A methionine near the end of a helix stands out at this site, surrounded by leucines, a tyrosine and several charged side chains. It belongs to the target, a DnaA C-terminal domain-containing protein from the Cyanobacteriota/Melainabacteria group.

Target sequence: MQYSGRWYDADPRVSLAVSCLEKASPLTQRRLARAIIKKAKAMDVNAKDHHIGFFRRWYDESRALSLAMEYFRVSPPLLQRAIAEYLIAKLVNK

Starting minibinder, 64 residues: SPDDFYDSEEKRELAPLVEEMIKQGKTFREIKEAARKKGYSDDEIYAVTFFILAMGDYDLKPDD

Here is the predicted structure of the unmutated complex.
Amino acid sequence: MQYSGRWYDADPRVSLAVSCLEKASPLTQRRLARAIIKKAKAMDVNAKDHHIGFFRRWYDESRALSLAMEYFRVSPPLLQRAIAEYLIAKLVNK
Amino acid sequence: SPDDFYDSEEKRELAPLVEEMIKQGKTFREIKEAARKKGYSDDEIYAVTFFILAMGDYDLKPDD
Repeated sequence: MQYSGRWYDADPRVSLAVSCLEKASPLTQRRLARAIIKKAKAMDVNAKDHHIGFFRRWYDESRALSLAMEYFRVSPPLLQRAIAEYLIAKLVNK
Repeated sequence: SPDDFYDSEEKRELAPLVEEMIKQGKTFREIKEAARKKGYSDDEIYAVTFFILAMGDYDLKPDD
């Protein structure tokens, strides 16, 4: 499978989750981002709140969303899949 | 479907352990230690714990 250079293109479920999140309202994006951050922090997932300014990505316009995506990106593969499935469950058929 | 994620052996045995420990107020460190003792990998522990917390609307007690 050909990658576009985006970290979430490698796993189809992760890619679907990110696409769904990108299309959600800003309010829904922030709500789900805060939920991801809260759970990931409680589990000592190593992410730095530093993704402000060096890349222009669709999720850089919200600090909560940017941090959540960083947690998502750095997570081990099974956790990435769990986050993806959570997002799909919350965003599809809502 | 979220159910497809949890059809694996990780879900079948680890999920009840993690959920019960969350209900008992255990920290993630304690959950990780108990699950490691039973032979689960950290990848499995993180994935199952996250999904139970997120889908069940639970919170983890913070470490000290």

All structures and binding effects here are computed, not measured. Mutations are always in the binder, and each design is compared with the template, the best design so far.

Is predicted binding lost with alanine 47 to tyrosine? The alanine, in the binder's third helix, rests on target Leu78.

Result: Yes, it declines. The tyrosine keeps Leu78, reaches target Arg81 and Ala82, and hydrogen-bonds to Glu85. Despite these additions, the ring may be too bulky to let the helix sit close.

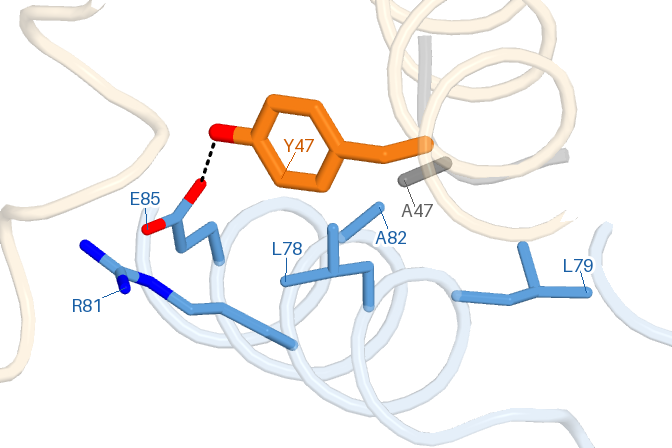
Alanine 47 to tyrosine near target Leu78, Arg81 and Glu85, with the old side chain gray, the new one orange and the target's residues blue. Dashes in these pictures mark polar contacts in a single prediction; the text counts only contacts that most of the models share.

Would aspartate 43 to methionine, phenylalanine 51 to valine and leucine 53 to glutamate likely compromise the hold? In the third helix, Asp43 touches target Pro76 and Leu78, Phe51 has no steady partner, and Leu53 meets target Lys39 and Met43.

Result: Yes, the predicted hold is far weaker. Glu53 forms a salt bridge with target Lys39, but the binder shifts and its Phe28 and Thr49 leave target Met43. Lost nonpolar packing may contribute, though no single mutation can be blamed.

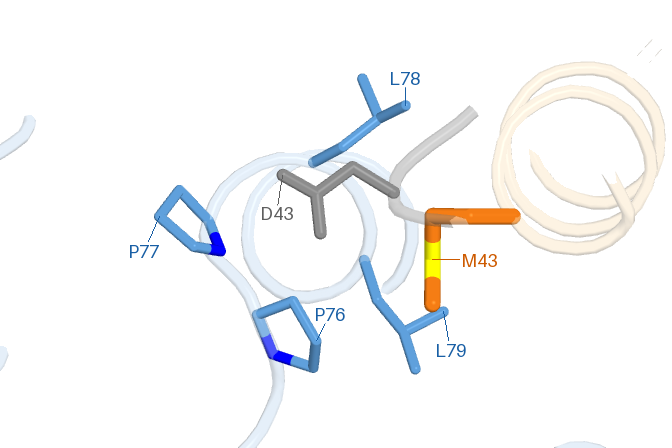
Aspartate 43 to methionine beside target Pro76, Pro77, Leu78 and Leu79.

Do proline 2 to glutamate, phenylalanine 5 to methionine and phenylalanine 50 to leucine strengthen or weaken the modelled complex? In the opening loop, Pro2 has no regular contact and Phe5 grazes target Leu78. Phe50, in the third helix, nestles among target Lys39, Met43, Leu79, Ala82, Ile83 and Tyr86.

Result: They weaken it greatly, leaving no reliable pose. Leucine may underfill the Phe50 pocket, but that mutation is not tested alone.

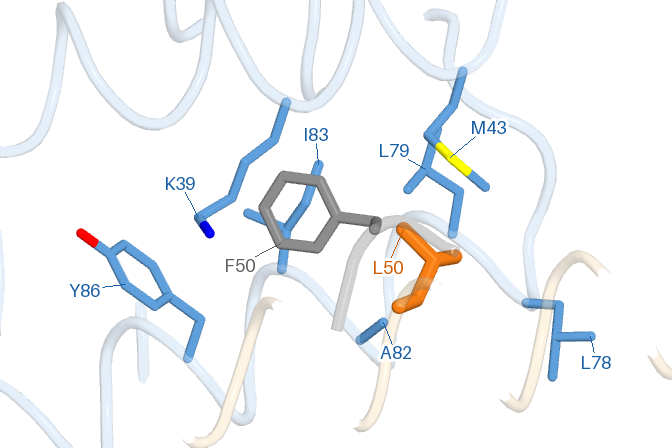
Phenylalanine 50 to leucine among target residues including Met43, Leu79, Ile83 and Tyr86.

Does glycine 25 to arginine make the binder stick better in the model? This loop glycine has no lasting target contact.

Result: No, predicted binding stays roughly where it is. The arginine finds no partner either, which probably explains the indifference.

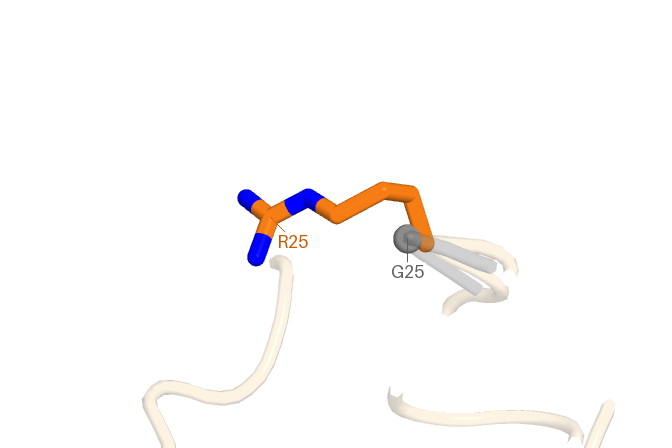
Glycine 25 to arginine, with no target residue close enough to draw.

Would isoleucine 31 to valine with aspartate 43 to glutamate tighten or loosen the predicted grip? Ile31, in the second helix, makes no steady target contact, while Asp43 lies against target Pro76 and Leu78.

Result: Neither, likely. Val31 stays off the interface. Glu43 keeps both neighbours and hydrogen-bonds to the Leu78 backbone, while binder Tyr46 loses target Leu79, perhaps an even trade.

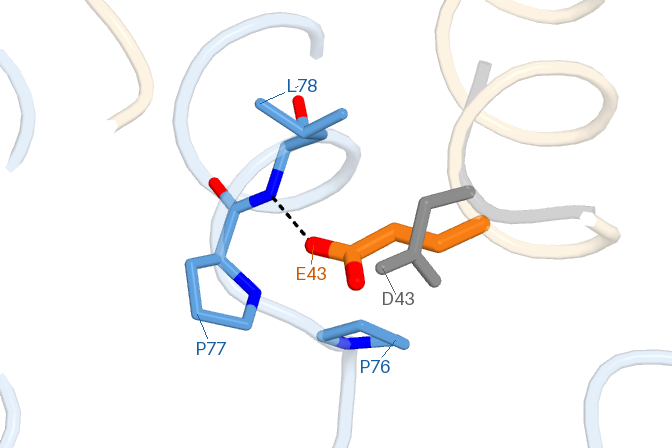
Aspartate 43 to glutamate near target Pro76, Pro77 and Leu78.

Would aspartate 43 to glutamate alone, at that same contact with target Pro76 and Leu78, hurt the grip?

Result: No, binding is expected to hold steady. The same exchange of contacts appears, suggesting that either acid serves here and that Val31 matters little.

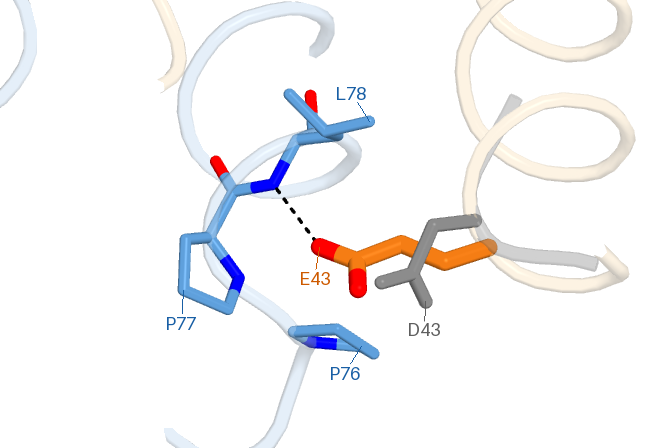
The single mutation aspartate 43 to glutamate, with target Pro76, Pro77 and Leu78.

Is predicted binding lost with proline 2 to isoleucine, phenylalanine 5 to glutamate and phenylalanine 28 to isoleucine? Pro2 lacks a partner, Phe5 brushes target Leu78, and Phe28, in the second helix, leans on target Met43.

Result: No, it is preserved. Neither new loop residue holds the target, and Ile28 still covers Met43, so a nonpolar side chain without a ring seems sufficient there.

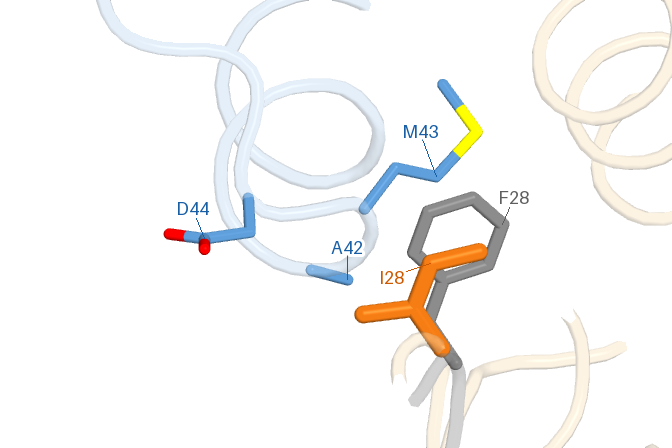
Phenylalanine 28 to isoleucine beside target Ala42, Met43 and Asp44.

Would tyrosine 46 to arginine likely compromise the hold? This third-helix tyrosine lies across target Met43 and Leu79.

Result: Unlikely; the predicted hold tightens, and this design becomes the template. Arginine keeps both contacts and hydrogen-bonds to the Met43 backbone. Its long stem plausibly replaces the ring while its charged tip satisfies a carbonyl near the helix end. Binder Lys32 also pairs with target Asp44.

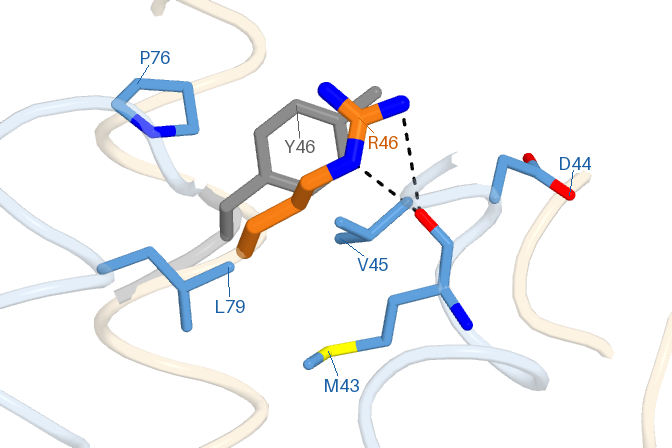
Tyrosine 46 to arginine near target Met43, Asp44 and Leu79.

Do aspartate 4 to arginine and alanine 47 to glycine strengthen or weaken the modelled complex? Asp4, in the opening loop, has no steady partner, and Ala47 sits on target Leu78.

Result: They strengthen it, and both enter the template. Arg4 makes no lasting contact, while Gly47 just skims target Leu78, Leu79 and Ala82. Removing the methyl group may allow a closer fit, but the two mutations cannot be separated.

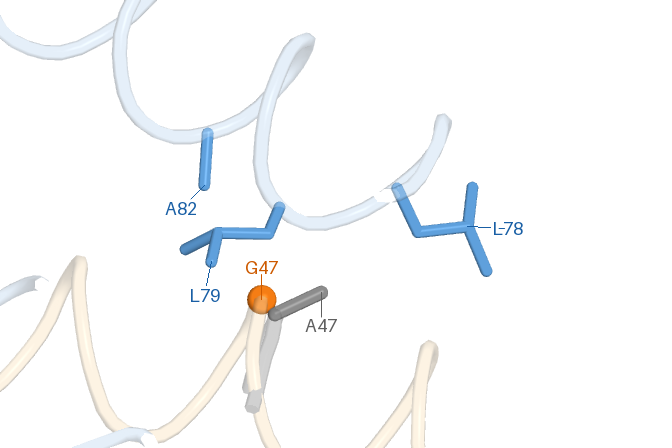
Alanine 47 to glycine opposite target Leu78, Leu79 and Ala82.

Does aspartate 43 to glutamate make this template stick better in the model? Asp43 now touches target Pro76, Pro77 and Leu78 and hydrogen-bonds to the backbone of Leu78 and Leu79.

Result: No, predicted binding is about level. Glutamate gives up Pro77 and the Leu79 bond but keeps the Leu78 bond. Either acid can apparently cap the exposed backbone amides where this target helix begins.

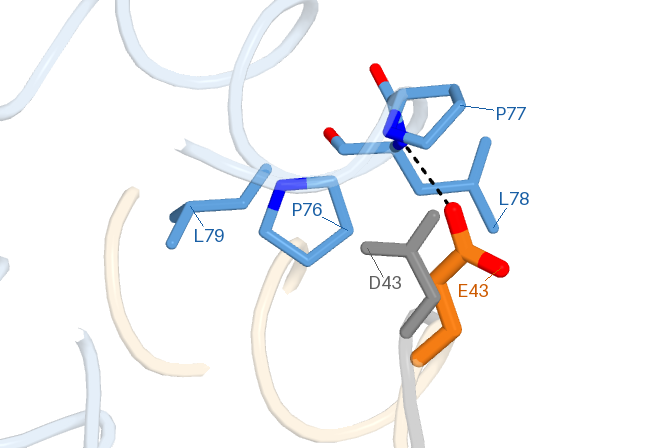
Aspartate 43 to glutamate at target Pro76 through Leu79.

Would aspartate 43 to isoleucine, replacing the acid bonded to the backbone of target Leu78 and Leu79, tighten or loosen the grip?

Result: It loosens the predicted grip sharply. Isoleucine touches only target Pro76, and binder Arg46 loses target Leu79. A hydrocarbon side chain cannot accept hydrogen bonds, so the cap is presumably what is missed.

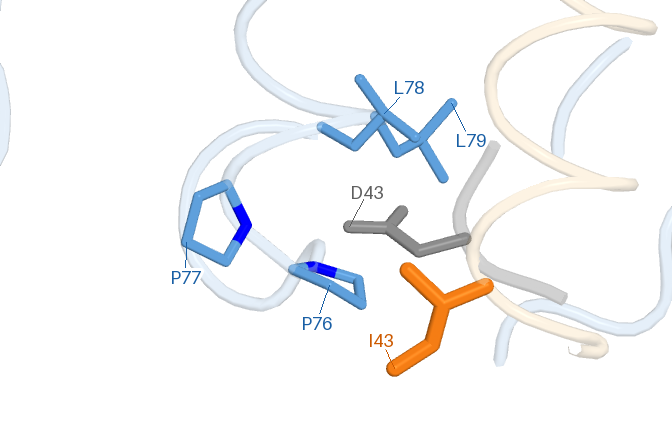
Aspartate 43 to isoleucine alongside target Pro76 through Leu79.

Would threonine 49 to tryptophan hurt the grip? The threonine, in the third helix, abuts target Met43.

Result: Yes, predicted binding weakens drastically, and the model finds no trustworthy placement. There is probably no room for so large a ring beside the methionine.

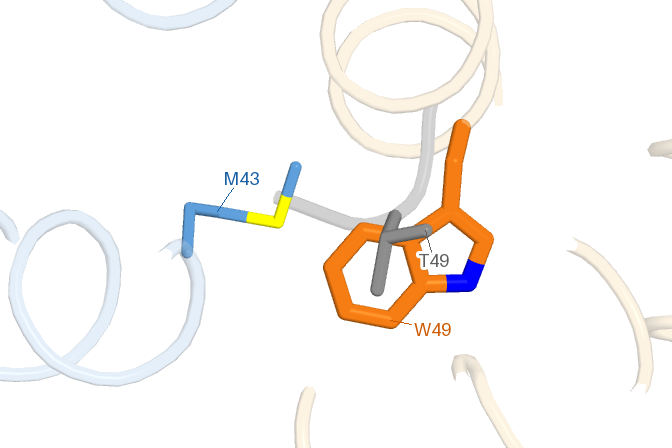
Threonine 49 to tryptophan next to target Met43.

Is predicted binding lost with glycine 47 to leucine? The glycine lightly contacts target Leu78, Leu79 and Ala82.

Result: Yes, it falls steeply. Leucine only grazes Leu78 and Ala82, and binder Asp43 loses its backbone hydrogen bonds to the target. As with tyrosine, bulk here seems to wedge the helices apart.

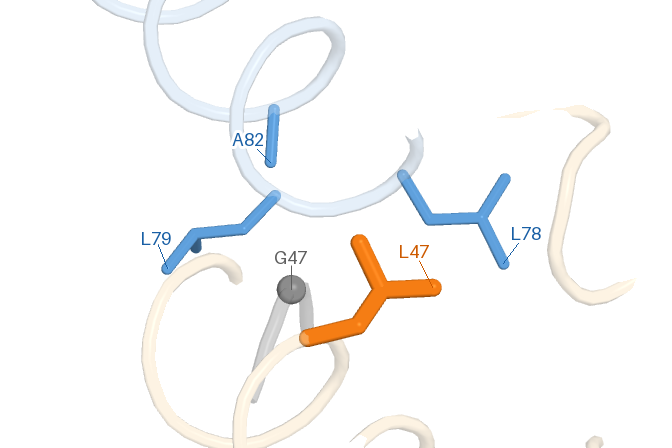
Glycine 47 to leucine facing target Leu78, Leu79 and Ala82.

Would aspartate 43 to glutamate with aspartate 63 to asparagine likely compromise the hold? Asp43 caps the target helix at Leu78 and Leu79, while Asp63, in the binder's tail, sits near the like charge of target Asp44.

Result: Yes, the predicted hold is weaker. Glu43 behaves as it does alone, and Asn63 scarcely meets Asp44. That points to Asn63 or the combination, but the contacts do not explain why easing a repulsion would hurt.

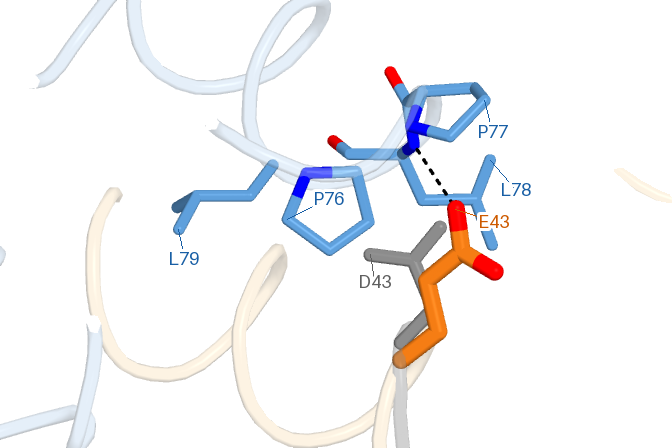
Aspartate 43 to glutamate, shown with target Pro76, Pro77, Leu78 and Leu79.

Does aspartate 43 to threonine, at the same cap on target Leu78 and Leu79, strengthen or weaken the modelled complex?

Result: It weakens it greatly. Threonine touches target Pro76 and Leu78 but makes neither backbone bond. Polarity alone seems insufficient; a carboxylate's reach and charge probably matter.

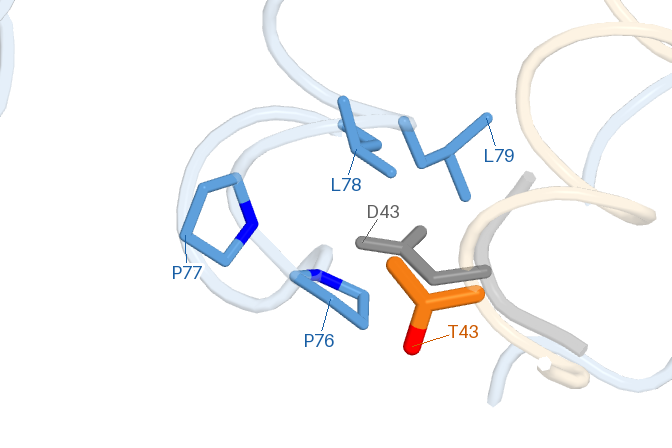
Aspartate 43 to threonine by target Pro76 through Leu79.

Do lysine 11 to leucine, threonine 27 to serine and lysine 61 to arginine make the binder stick better in the model? Lys11, in the first helix, hardly reaches target Leu78, and the other two are loop residues without steady partners.

Result: Yes, predicted binding improves, and all three join the template. Leu11 settles on Leu78, while Ser27 and Arg61 remain unengaged. Binder Arg4 meets target Glu85, and binder Asp7 and the Phe5 backbone bond to target Arg81. The leucine pairing is a plausible cause, though it is not isolated.

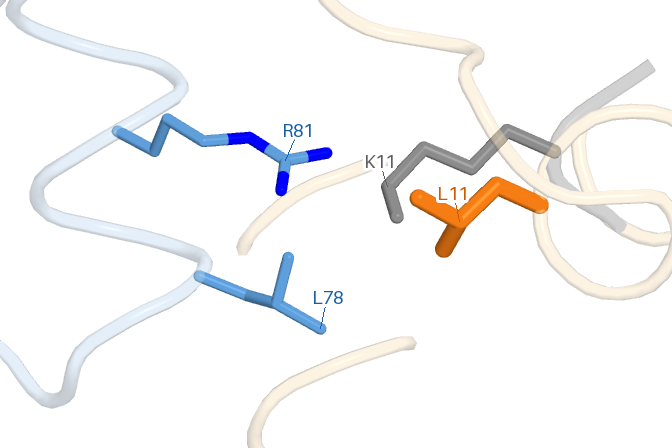
Lysine 11 to leucine near target Leu78 and Arg81.

Would phenylalanine 28 to leucine, phenylalanine 50 to valine and leucine 53 to proline tighten or loosen the grip? Phe28 covers target Met43, Leu53 lies on target Lys39, and Phe50 fills its pocket, here including target Ile36.

Result: They loosen the predicted grip severely, and no dependable pose remains. Valine may leave the pocket hollow and proline may disrupt the third helix, but their shares are unknown.

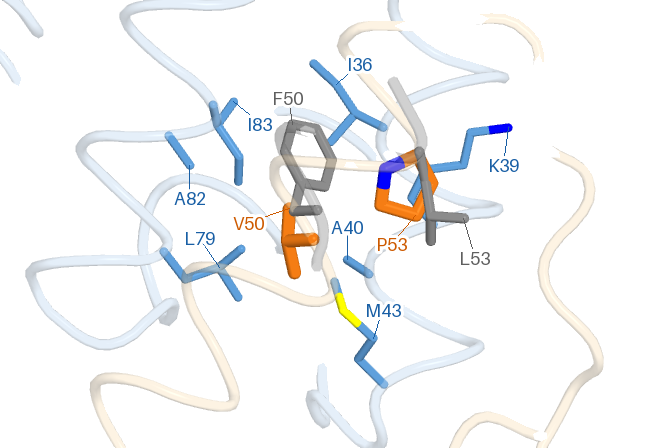
Phenylalanine 50 to valine and leucine 53 to proline, laid onto the template's pose near target Lys39, Met43, Leu79 and Ile83.

The best design overall carries Arg4, Leu11, Ser27, Arg46, Gly47 and Arg61. It is predicted to bind far better than the starting design, with a confidently modelled interface.

Final sequence: SPDRFYDSEELRELAPLVEEMIKQGKSFREIKEAARKKGYSDDEIRGVTFFILAMGDYDLRPDD

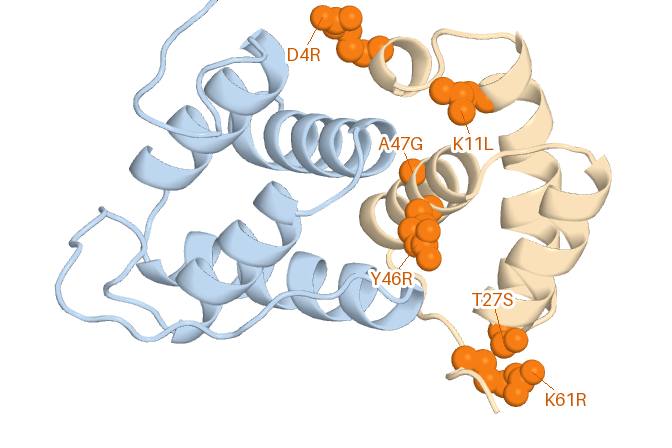
The final complex, with the target pale blue, the binder pale orange and side chains that differ from the start as orange spheres.

The predictions favor a binder that keeps Phe50 in the pocket lined by target Met43, Leu79, Ile83 and Tyr86. Around target Met43, they favor a nonpolar residue at binder position 28, a compact one at 49 and arginine at 46 to reach the backbone. At target Leu78, they favor aspartate or glutamate at binder position 43, a tiny residue at 47 and probably leucine at 11. Salt bridges from binder Asp7, Lys32 and Asp59 to target Arg81, Asp44 and Lys38/Lys39, respectively, line the rim, though none is tested directly. The predictions argue against bulk at binder positions 47 and 49, against losing the acid at 43 and, less certainly, against shrinking Phe50 or replacing Leu53 with glutamate or proline.